# Designing an antibody Fv against a Sediminispirochaeta acylphosphatase

The target is acylphosphatase from Sediminispirochaeta, and the binder is an antibody Fv.

Target sequence: MNLAAYRITVSGRVQGVGFRYSAKLAADRARINGWVRNEYDGSVLLYAEGSLKACQTFIAWCRKGPSMARIDTVRVKEVSPEGIRGFSVRY

Starting design: VH: EVQLQQSGTVLARPGASVKMSCKASGYTFTDLNIHWVKQRPGQGLEWIGTIISLLRSESYNQKFKGKAKLTAVTSASTAYMEVSSLTNEDSAVYYCTRRFYSKLKAKQYWGQGTSVTVSS VL: DVLMTQTPLSLPVSLGDQASISCRSSQSLYDSHTPAEIEWYLQKPGQSPKLLIYKVKNRASGVPDRFSGSGSGTDFTLKISRVEAEDLGVYYCFQRHVDYTFGGGTKLEIK

The two are predicted to dock like this:
């Protein structure tokens, strides 16, 4: 019923560790629509929209990341939903 | 109907602290996602910070770091803000606010405001 | 920090006039992957603010179609096609794209 949307910035050793691929799998399991991309500063930026519970599940995954990642910080910012269908890797 | 009910007017002395509340009602809440806004008499709006209780996420305007502290008790559907080391500059109305999206259409709810007056 | 500069500070009008309020950010709010998070609020005396526009141009629930928003990059505009008495008050732009910043306000008042 209520749609939630978040921008998620993950910092640490998070690029080149399969983060984006793993994020897509995690988003699909949690029923999250959105996208993930690498940023020039070495961070990973994600957009997630879905139910509050789905977002909570997905953000909890982002705090752990794939086994090869070291997650230093996860910043979460509430944003307006876009109505995106599916979860994609962006460049 | 969703309502945000804020605590009553506070008269305080310089150097004291005040803790105000924002109670959400009228909808089944599994989360408190509350923004706080300051407005001095005759002046504009100023964002203080936000708390997303379900996500254990808090962020602050740099101006208010160390001045304001946001907390929440989700089981009581209540968010709190504590403003410390009060000065005349802290005399203001403080609003809490929350947004919902239904079918991608935004609806924003505001509390009625808490008036804080700091006088010597 | 992103600064939001709002002009004019005061906008006297006659009822039925078109009104235009400008808001400029200190840095671009464009991102090719996300829309700009620019909003407009109206605050009437003694009342809490009311959301009018979000995501630059989307009207919030219950907002009449005489209100429209536009803009990109650093420059954003709120227009009211025919001002009514209920439209008087102080208008604030707000960006929530980078962090959270209000403009300084524009008072819409009868001249």
């Amino acid at each position: 019923m209520n749609l939630a949307a978040y921008r998620i910035t993950v910092s640490g050793r998070v690029q080149g560790v399969g983060f984006r691929y793993s994020a897509k799998l995690a988003a699909d399991r949690a029923r999250i629509n959105g996208w993930v991309r690498n940023e020039y500063d070495g961070s990973v930026l994600l957009y997630a929209e879905g139910s509050l519970k789905a977002c909570q599940t997905f953000i909890a995954w982002c705090r752990k990341g794939p086994s090869m990642a070291r997650i230093d910080t996860v910043r979460v910012k509430e944003v307006s939903p876009e109505g995106i269908r599916g979860f994609s890797v962006r460049y | 109907e969703v309502q945000l009910q804020q605590s009553g007017t506070v008269l305080a002395r310089p150097g004291a602290s005040v803790k105000m509340s924002c109670k959400a009602s009228g909808y089944t809440f599994t989360d408190l996602n509350i923004h706080w806004v300051k407005q001095r008499p005759g002046q504009g709006l100023e964002w203080i910070g936000t708390i997303i209780s379900l996500l254990r996420s808090e962020s602050y305007n740099q101006k208010f770091k160390g001045k304001a502290k946001l907390t929440a008790v989700t089981s009581a559907s209540t968010a709190y803000m504590e403003v410390s080391s009060l000065t005349n500059e802290d005399s203001a109305v403080y609003y809490c606010t929350r947004r919902f999206y239904s079918k991608l259409k935004a609806k924003q709810y505001w509390g009625q405001g808490t008036s804080v007056t700091v006088s010597s | 920090d992103v600064l939001m500069t709002q002009t004019p500070l005061s906008l006297p009008v006659s009822l039925g006039d078109q009104a235009s309020i400008s808001c400029r950010s200190s840095q671009s709010l464009y991102d090719s992957h996300t829309p700009a998070e620019i909003e407009w609020y109206l605050q009437k005396p003694g009342q809490s603010p009311k959301l009018l526009i979000y995501k630059v141009k989307n009207r919030a629930s219950g907002v009449p179609d005489r209100f429209s928003g536009s803009g990109s990059g650093t420059d954003f505009t709120l227009k009211i096609s025919r001002v009514e008495a209920e439209d008087l008050g102080v208008y604030y732009c707000f960006q929530r794209h980078v962090d959270y910043t209000f403009g300084g306000g524009t008072k819409l008042e009868i001249k």

Residues are numbered sequentially along each chain, not by an antibody scheme. The target's site spans a helix (L52, Q56, I59, R63), strands (Y6, R7, W35, R37, L45, V76 to E78) and loops (V79 to E82, R90, Y91).

Every structure, gain, loss and neutral result here is a computational estimate, not a measurement. Each candidate is compared with the baseline, the best design so far, and only improvements are carried forward.

## The target's basic residues

Is light-chain H33S deleterious to binding?

Prediction: No, it is neutral. In CDR-L1, histidine lies against target W35, R37 and R90 and hydrogen-bonds to the arginines. The smaller serine gives up R90 but keeps the W35 contact and the bond to R37, which may suffice.

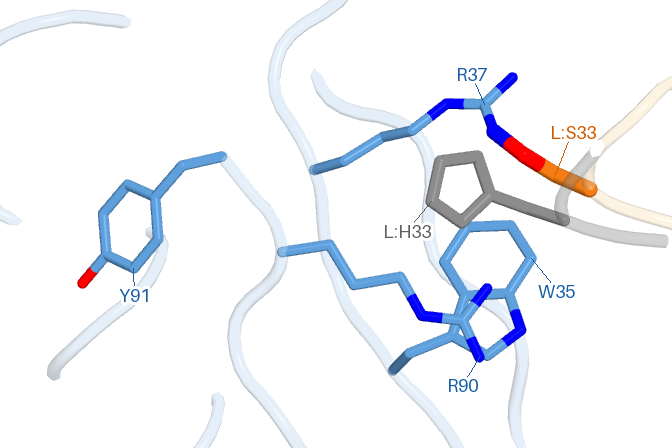
Light-chain H33S near target W35, R37 and R90, with the old side chain gray, the new one orange and target residues blue. Throughout, dashed lines are the polar contacts of just the one model drawn; the text counts only contacts that most of the models share.

If we swap in light-chain H97Q, does the binder hold on any differently?

Prediction: Not really; about the same as before. This CDR-L3 histidine only grazes target R7 and K77, and glutamine grazes K77, so little seems at stake.

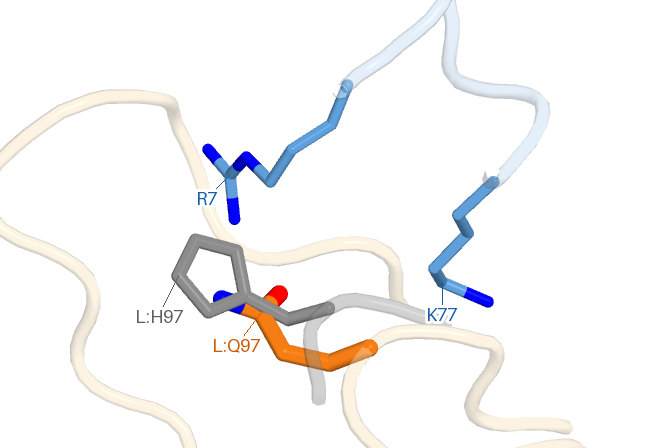
Light-chain H97Q beside target R7 and K77.

## The helix and the strands

Should heavy-chain L55W be avoided?

Prediction: Not necessarily; it is neutral. Like leucine, tryptophan at this CDR-H2 position rests on target Y6, Q56 and I59, and its backbone bonds to R63. The larger ring finds no new partner.

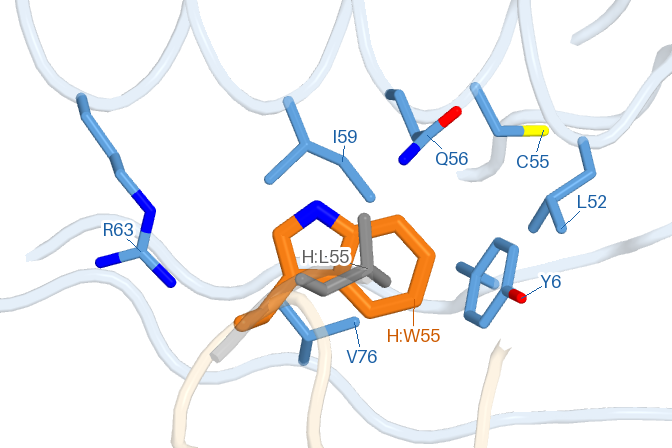
Heavy-chain L55W among target Y6, Q56, I59 and R63.

Does heavy-chain L54M with light-chain D99G make a weaker binder?

Prediction: No, binding is essentially unchanged. Methionine in CDR-H2 preserves leucine's packing and backbone bond with target Q56 and also reaches L52, without evident benefit. In CDR-L3, aspartate and glycine alike merely brush target K77.

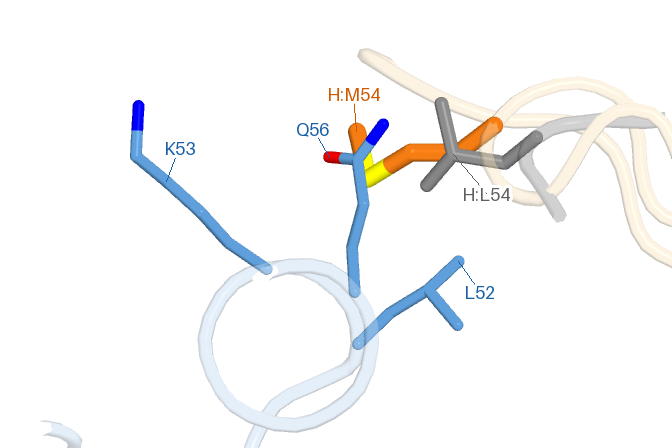
Heavy-chain L54M beside target L52 and Q56.

If heavy-chain N33G were the only difference from the baseline, would binding remain the same?

Prediction: Yes, roughly. Glycine removes this CDR-H1 asparagine's hydrogen bond to target E78, and light-chain R96 loses its salt bridge to that glutamate. The contacts do not explain why this is tolerated.

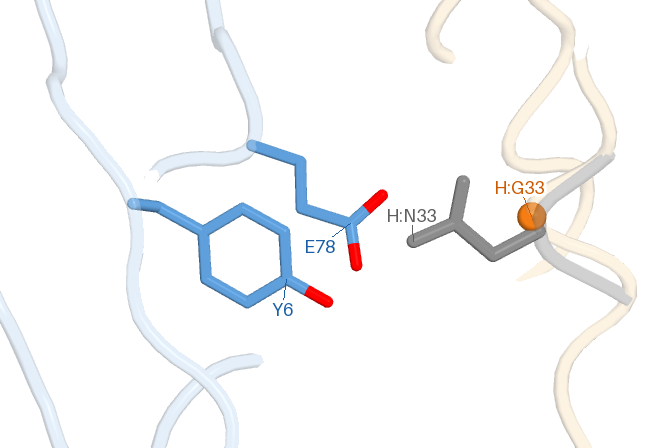
Heavy-chain N33G near target Y6 and E78.

Is heavy-chain L54F with light-chain H33D/V98D/Y100G deleterious?

Prediction: No; it is advantageous, and this candidate becomes the baseline. Phenylalanine loses leucine's backbone bond to target Q56 but spreads across Y6, L52, Q56 and I59. Light-chain D33 stays against target W35 and replaces histidine's hydrogen bonds with salt bridges to R37 and R90.

In CDR-L3, D98 turns a glancing contact with target K77 into a backbone hydrogen bond, while G100 drops tyrosine's faint contact with K77 and E78. Charge pairing and broader packing plausibly help, but no single mutation can be credited.

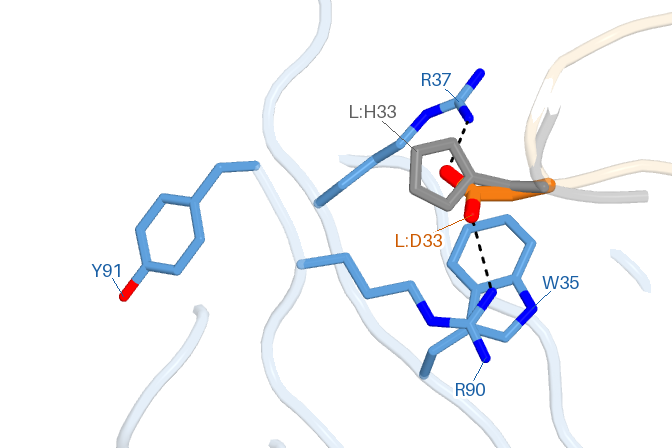
Light-chain H33D near target W35, R37 and R90.

If we swap in heavy-chain D31N, does the grip change?

Prediction: Not really. Both residues sit against target L52 from CDR-H1, and the aspartate has no salt bridge to lose, suggesting that its charge is dispensable.

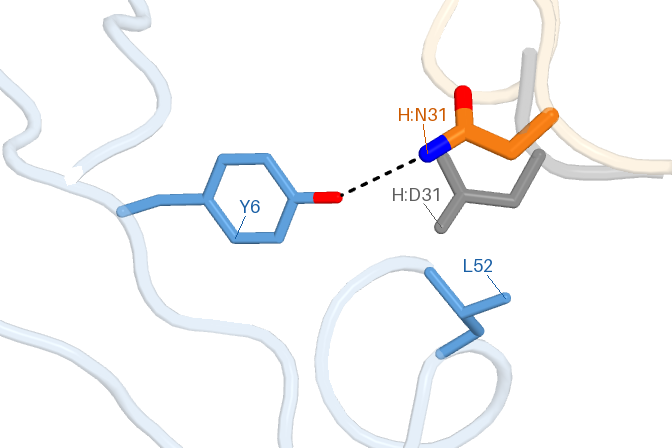
Heavy-chain D31N beside target Y6 and L52.

Should light-chain T34L be avoided?

Prediction: No, it boosts binding and joins the baseline. Threonine in CDR-L1 leans on target R7, whereas leucine also reaches W35 and L45. A longer, nonpolar side chain probably covers this hydrophobic patch on the strands more fully.

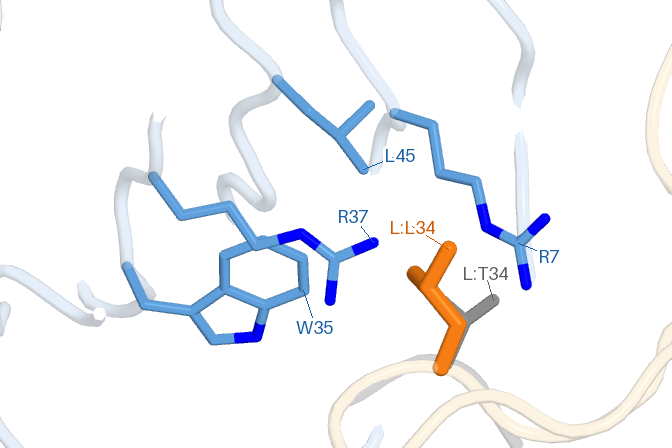
Light-chain T34L among target R7, W35 and L45.

Does heavy-chain L55W with light-chain R96W weaken the binder?

Prediction: No, binding stays level. Heavy-chain W55 adds target V76 to leucine's packing partners but loses the backbone bond to R63. In CDR-L3, W96 retains arginine's hydrogen bonds with target K77 and E78 and settles against K77. Gains and losses may cancel.

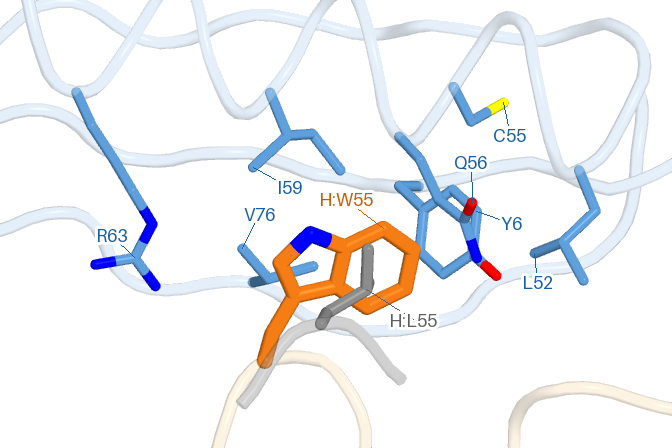
Heavy-chain L55W among target Y6, I59, R63 and V76.

## The S80 loop and its surroundings

If heavy-chain Y101Q and light-chain E37F were the only differences, would binding remain the same?

Prediction: Yes, approximately. In CDR-H3, tyrosine covers target V79, S80 and P81, while glutamine touches and hydrogen-bonds to S80 alone. In CDR-L1, phenylalanine forfeits glutamate's salt bridge to target R7 but lies against R7 and V79. Packing gained on one chain may offset packing lost on the other.

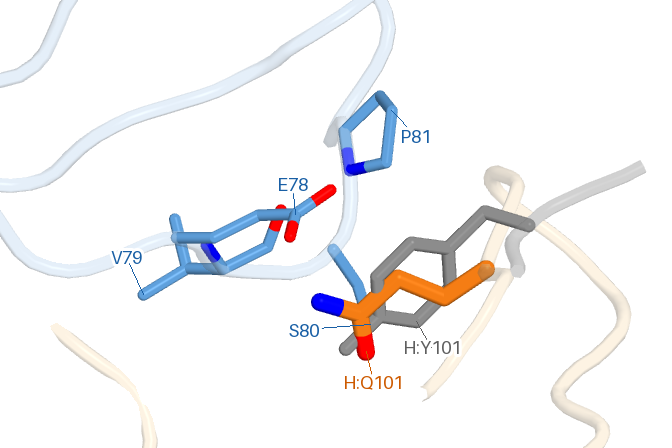
Heavy-chain Y101Q along target V79, S80 and P81.

Is heavy-chain R98Y/Y101W deleterious?

Prediction: No, it is neutral. In CDR-H3, Y98 loses arginine's salt bridge to target E78 and finds no lasting replacement. W101 keeps tyrosine's contact with target S80 and P81, but not V79. That salt bridge appears nonessential here.

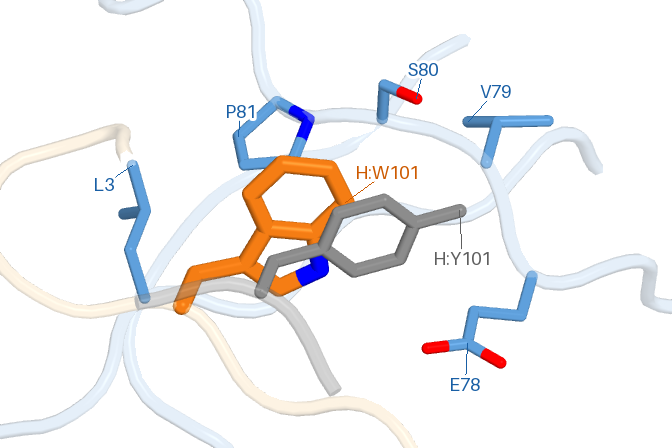
Heavy-chain Y101W along target V79, S80 and P81.

If we swap in heavy-chain F54L/S57D and light-chain L34N/Y54N, does the binder hold on differently?

Prediction: Yes, its hold weakens, so the baseline stands. Light-chain N34 hydrogen-bonds to target R7 but abandons leucine's contact with W35 and L45. In the light-chain framework, N54 trades packing against target S80 for a hydrogen bond.

Heavy-chain L54 still meets target L52 and Q56, and heavy-chain D57, like serine, only skims V76. Uncovering the hydrophobic patch is a likely cause, consistent with T34L, although this candidate does not isolate it.

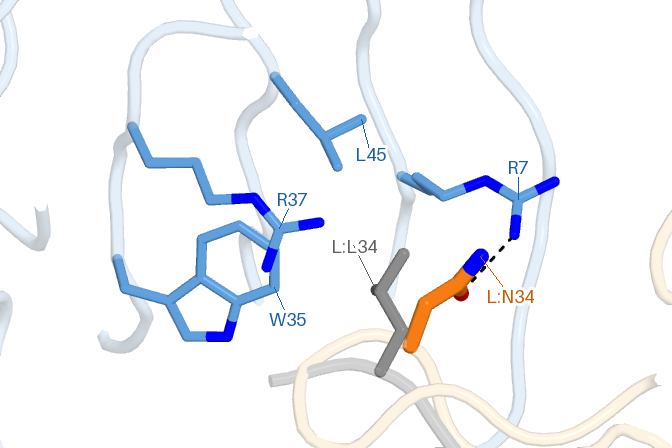
Light-chain L34N among target R7, W35 and L45.

Should light-chain K55R/D99S be avoided?

Prediction: Not necessarily; the pair is neutral. In CDR-L2, lysine hydrogen-bonds to target S80. Arginine instead bonds to the P81 backbone and lies along S80 and E82, apparently an even exchange. Neither residue at light-chain 99 engages the target steadily.

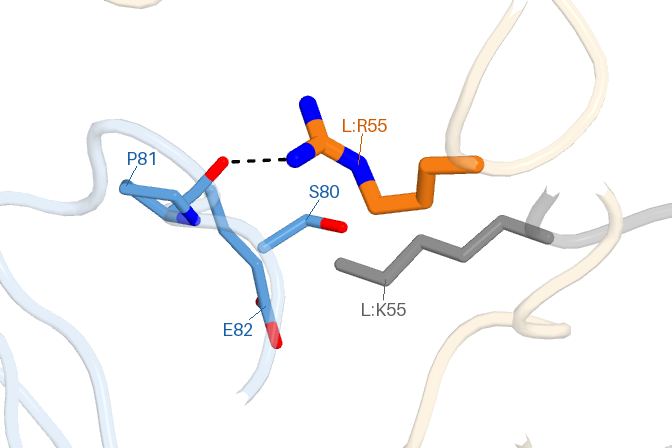
Light-chain K55R beside target S80, P81 and E82.

Does heavy-chain D31N with light-chain E37Y make a weaker binder?

Prediction: No, a stronger one, and both mutations enter the baseline. Asparagine firms up a marginal contact with target L52. Tyrosine gives up glutamate's salt bridge to target R7 but spans R7 and V79.

Since D31N is neutral on an earlier baseline, tyrosine is the likelier contributor. Still, phenylalanine makes the same contacts in a neutral candidate with heavy-chain Y101Q, so ring packing may not be the whole explanation.

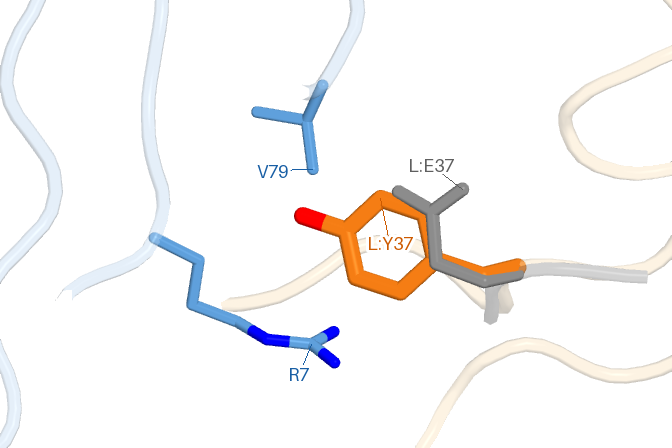
Light-chain E37Y near target R7 and V79.

If heavy-chain Y101L and light-chain Y37R/Y54I/R96E were the only differences, would binding remain the same?

Prediction: Yes, about the same. Heavy-chain L101 keeps target E78, V79 and S80 covered but loses P81 and the bond to the S80 backbone. Light-chain R37 retains target V79 and bonds to the E78 backbone, though it brings positive charge near R7 and K77.

Light-chain I54 largely withdraws from target S80, and light-chain E96 exchanges bonds with target R7 and E78 for a backbone bond to K77. New contacts elsewhere, including heavy-chain K103 with target E82, may compensate.

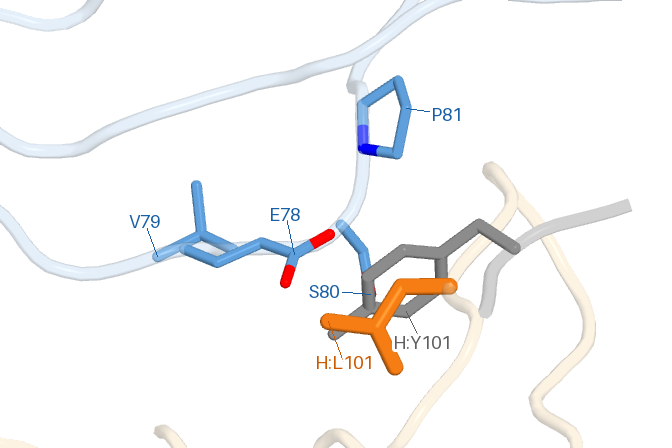
Heavy-chain Y101L along target E78, V79, S80 and P81.

Is heavy-chain L104R/Q108V with light-chain D33F/Y37E deleterious?

Prediction: Yes, severely, and the baseline stands. Light-chain F33 still lies against target W35 and R37 but cannot form aspartate's salt bridges to R37 and R90. Light-chain E37 leaves target R7, keeps V79 and hydrogen-bonds to S80.

In CDR-H3, R104 loses leucine's slight touch on target P81, and position 108 has no stable contact either way. Heavy-chain L55 also loses contact with target Q56 and R63. The missing salt bridges and tyrosine are plausible causes, but their shares cannot be separated.

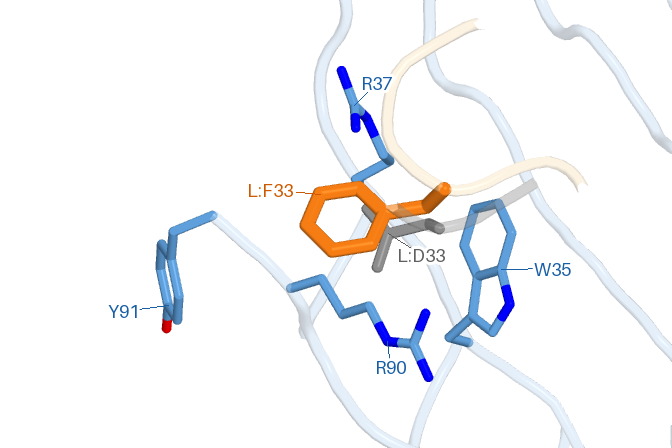
Light-chain D33F near target W35, R37 and R90.

## The whole interface

The best design carries heavy-chain D31N/L54F and light-chain H33D/T34L/E37Y/V98D/Y100G. It is predicted to bind far better than the starting design, with a confidently modelled interface.

Final design: VH: EVQLQQSGTVLARPGASVKMSCKASGYTFTNLNIHWVKQRPGQGLEWIGTIISFLRSESYNQKFKGKAKLTAVTSASTAYMEVSSLTNEDSAVYYCTRRFYSKLKAKQYWGQGTSVTVSS VL: DVLMTQTPLSLPVSLGDQASISCRSSQSLYDSDLPAYIEWYLQKPGQSPKLLIYKVKNRASGVPDRFSGSGSGTDFTLKISRVEAEDLGVYYCFQRHDDGTFGGGTKLEIK

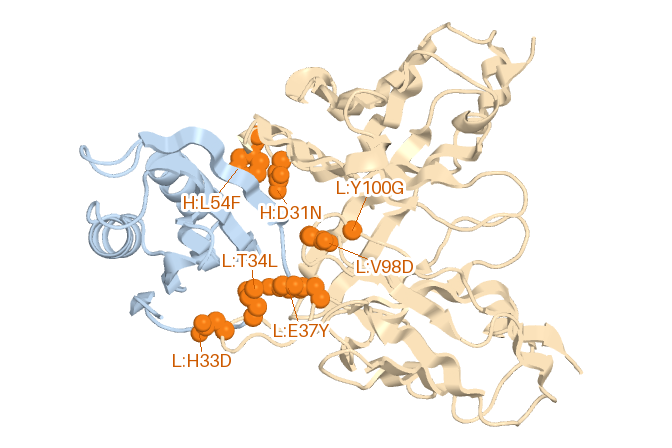
The final complex, with the target pale blue, the binder pale orange and side chains that differ from the start as orange spheres.

What does this target want from a binder?

The predictions favor a CDR-L1 that matches both charge and hydrophobic surface. Leucine at light-chain 34, covering target W35 and L45, has the clearest support. Aspartate at light-chain 33, facing target R37 and R90, and tyrosine at light-chain 37, across target R7 and V79, are favored within combinations.

In the models, hydrophobic residues at heavy-chain 54 and 55 cover the helix, heavy-chain Y101 lines the S80 loop, and the CDR-L3 backbone bonds to target R7 and K77. These regions tolerate several substitutions, and candidates adding tryptophan there show no gain.

The predictions argue against combinations that put a small polar residue at light-chain 34, or that remove the light-chain D33 charge and Y37 ring together.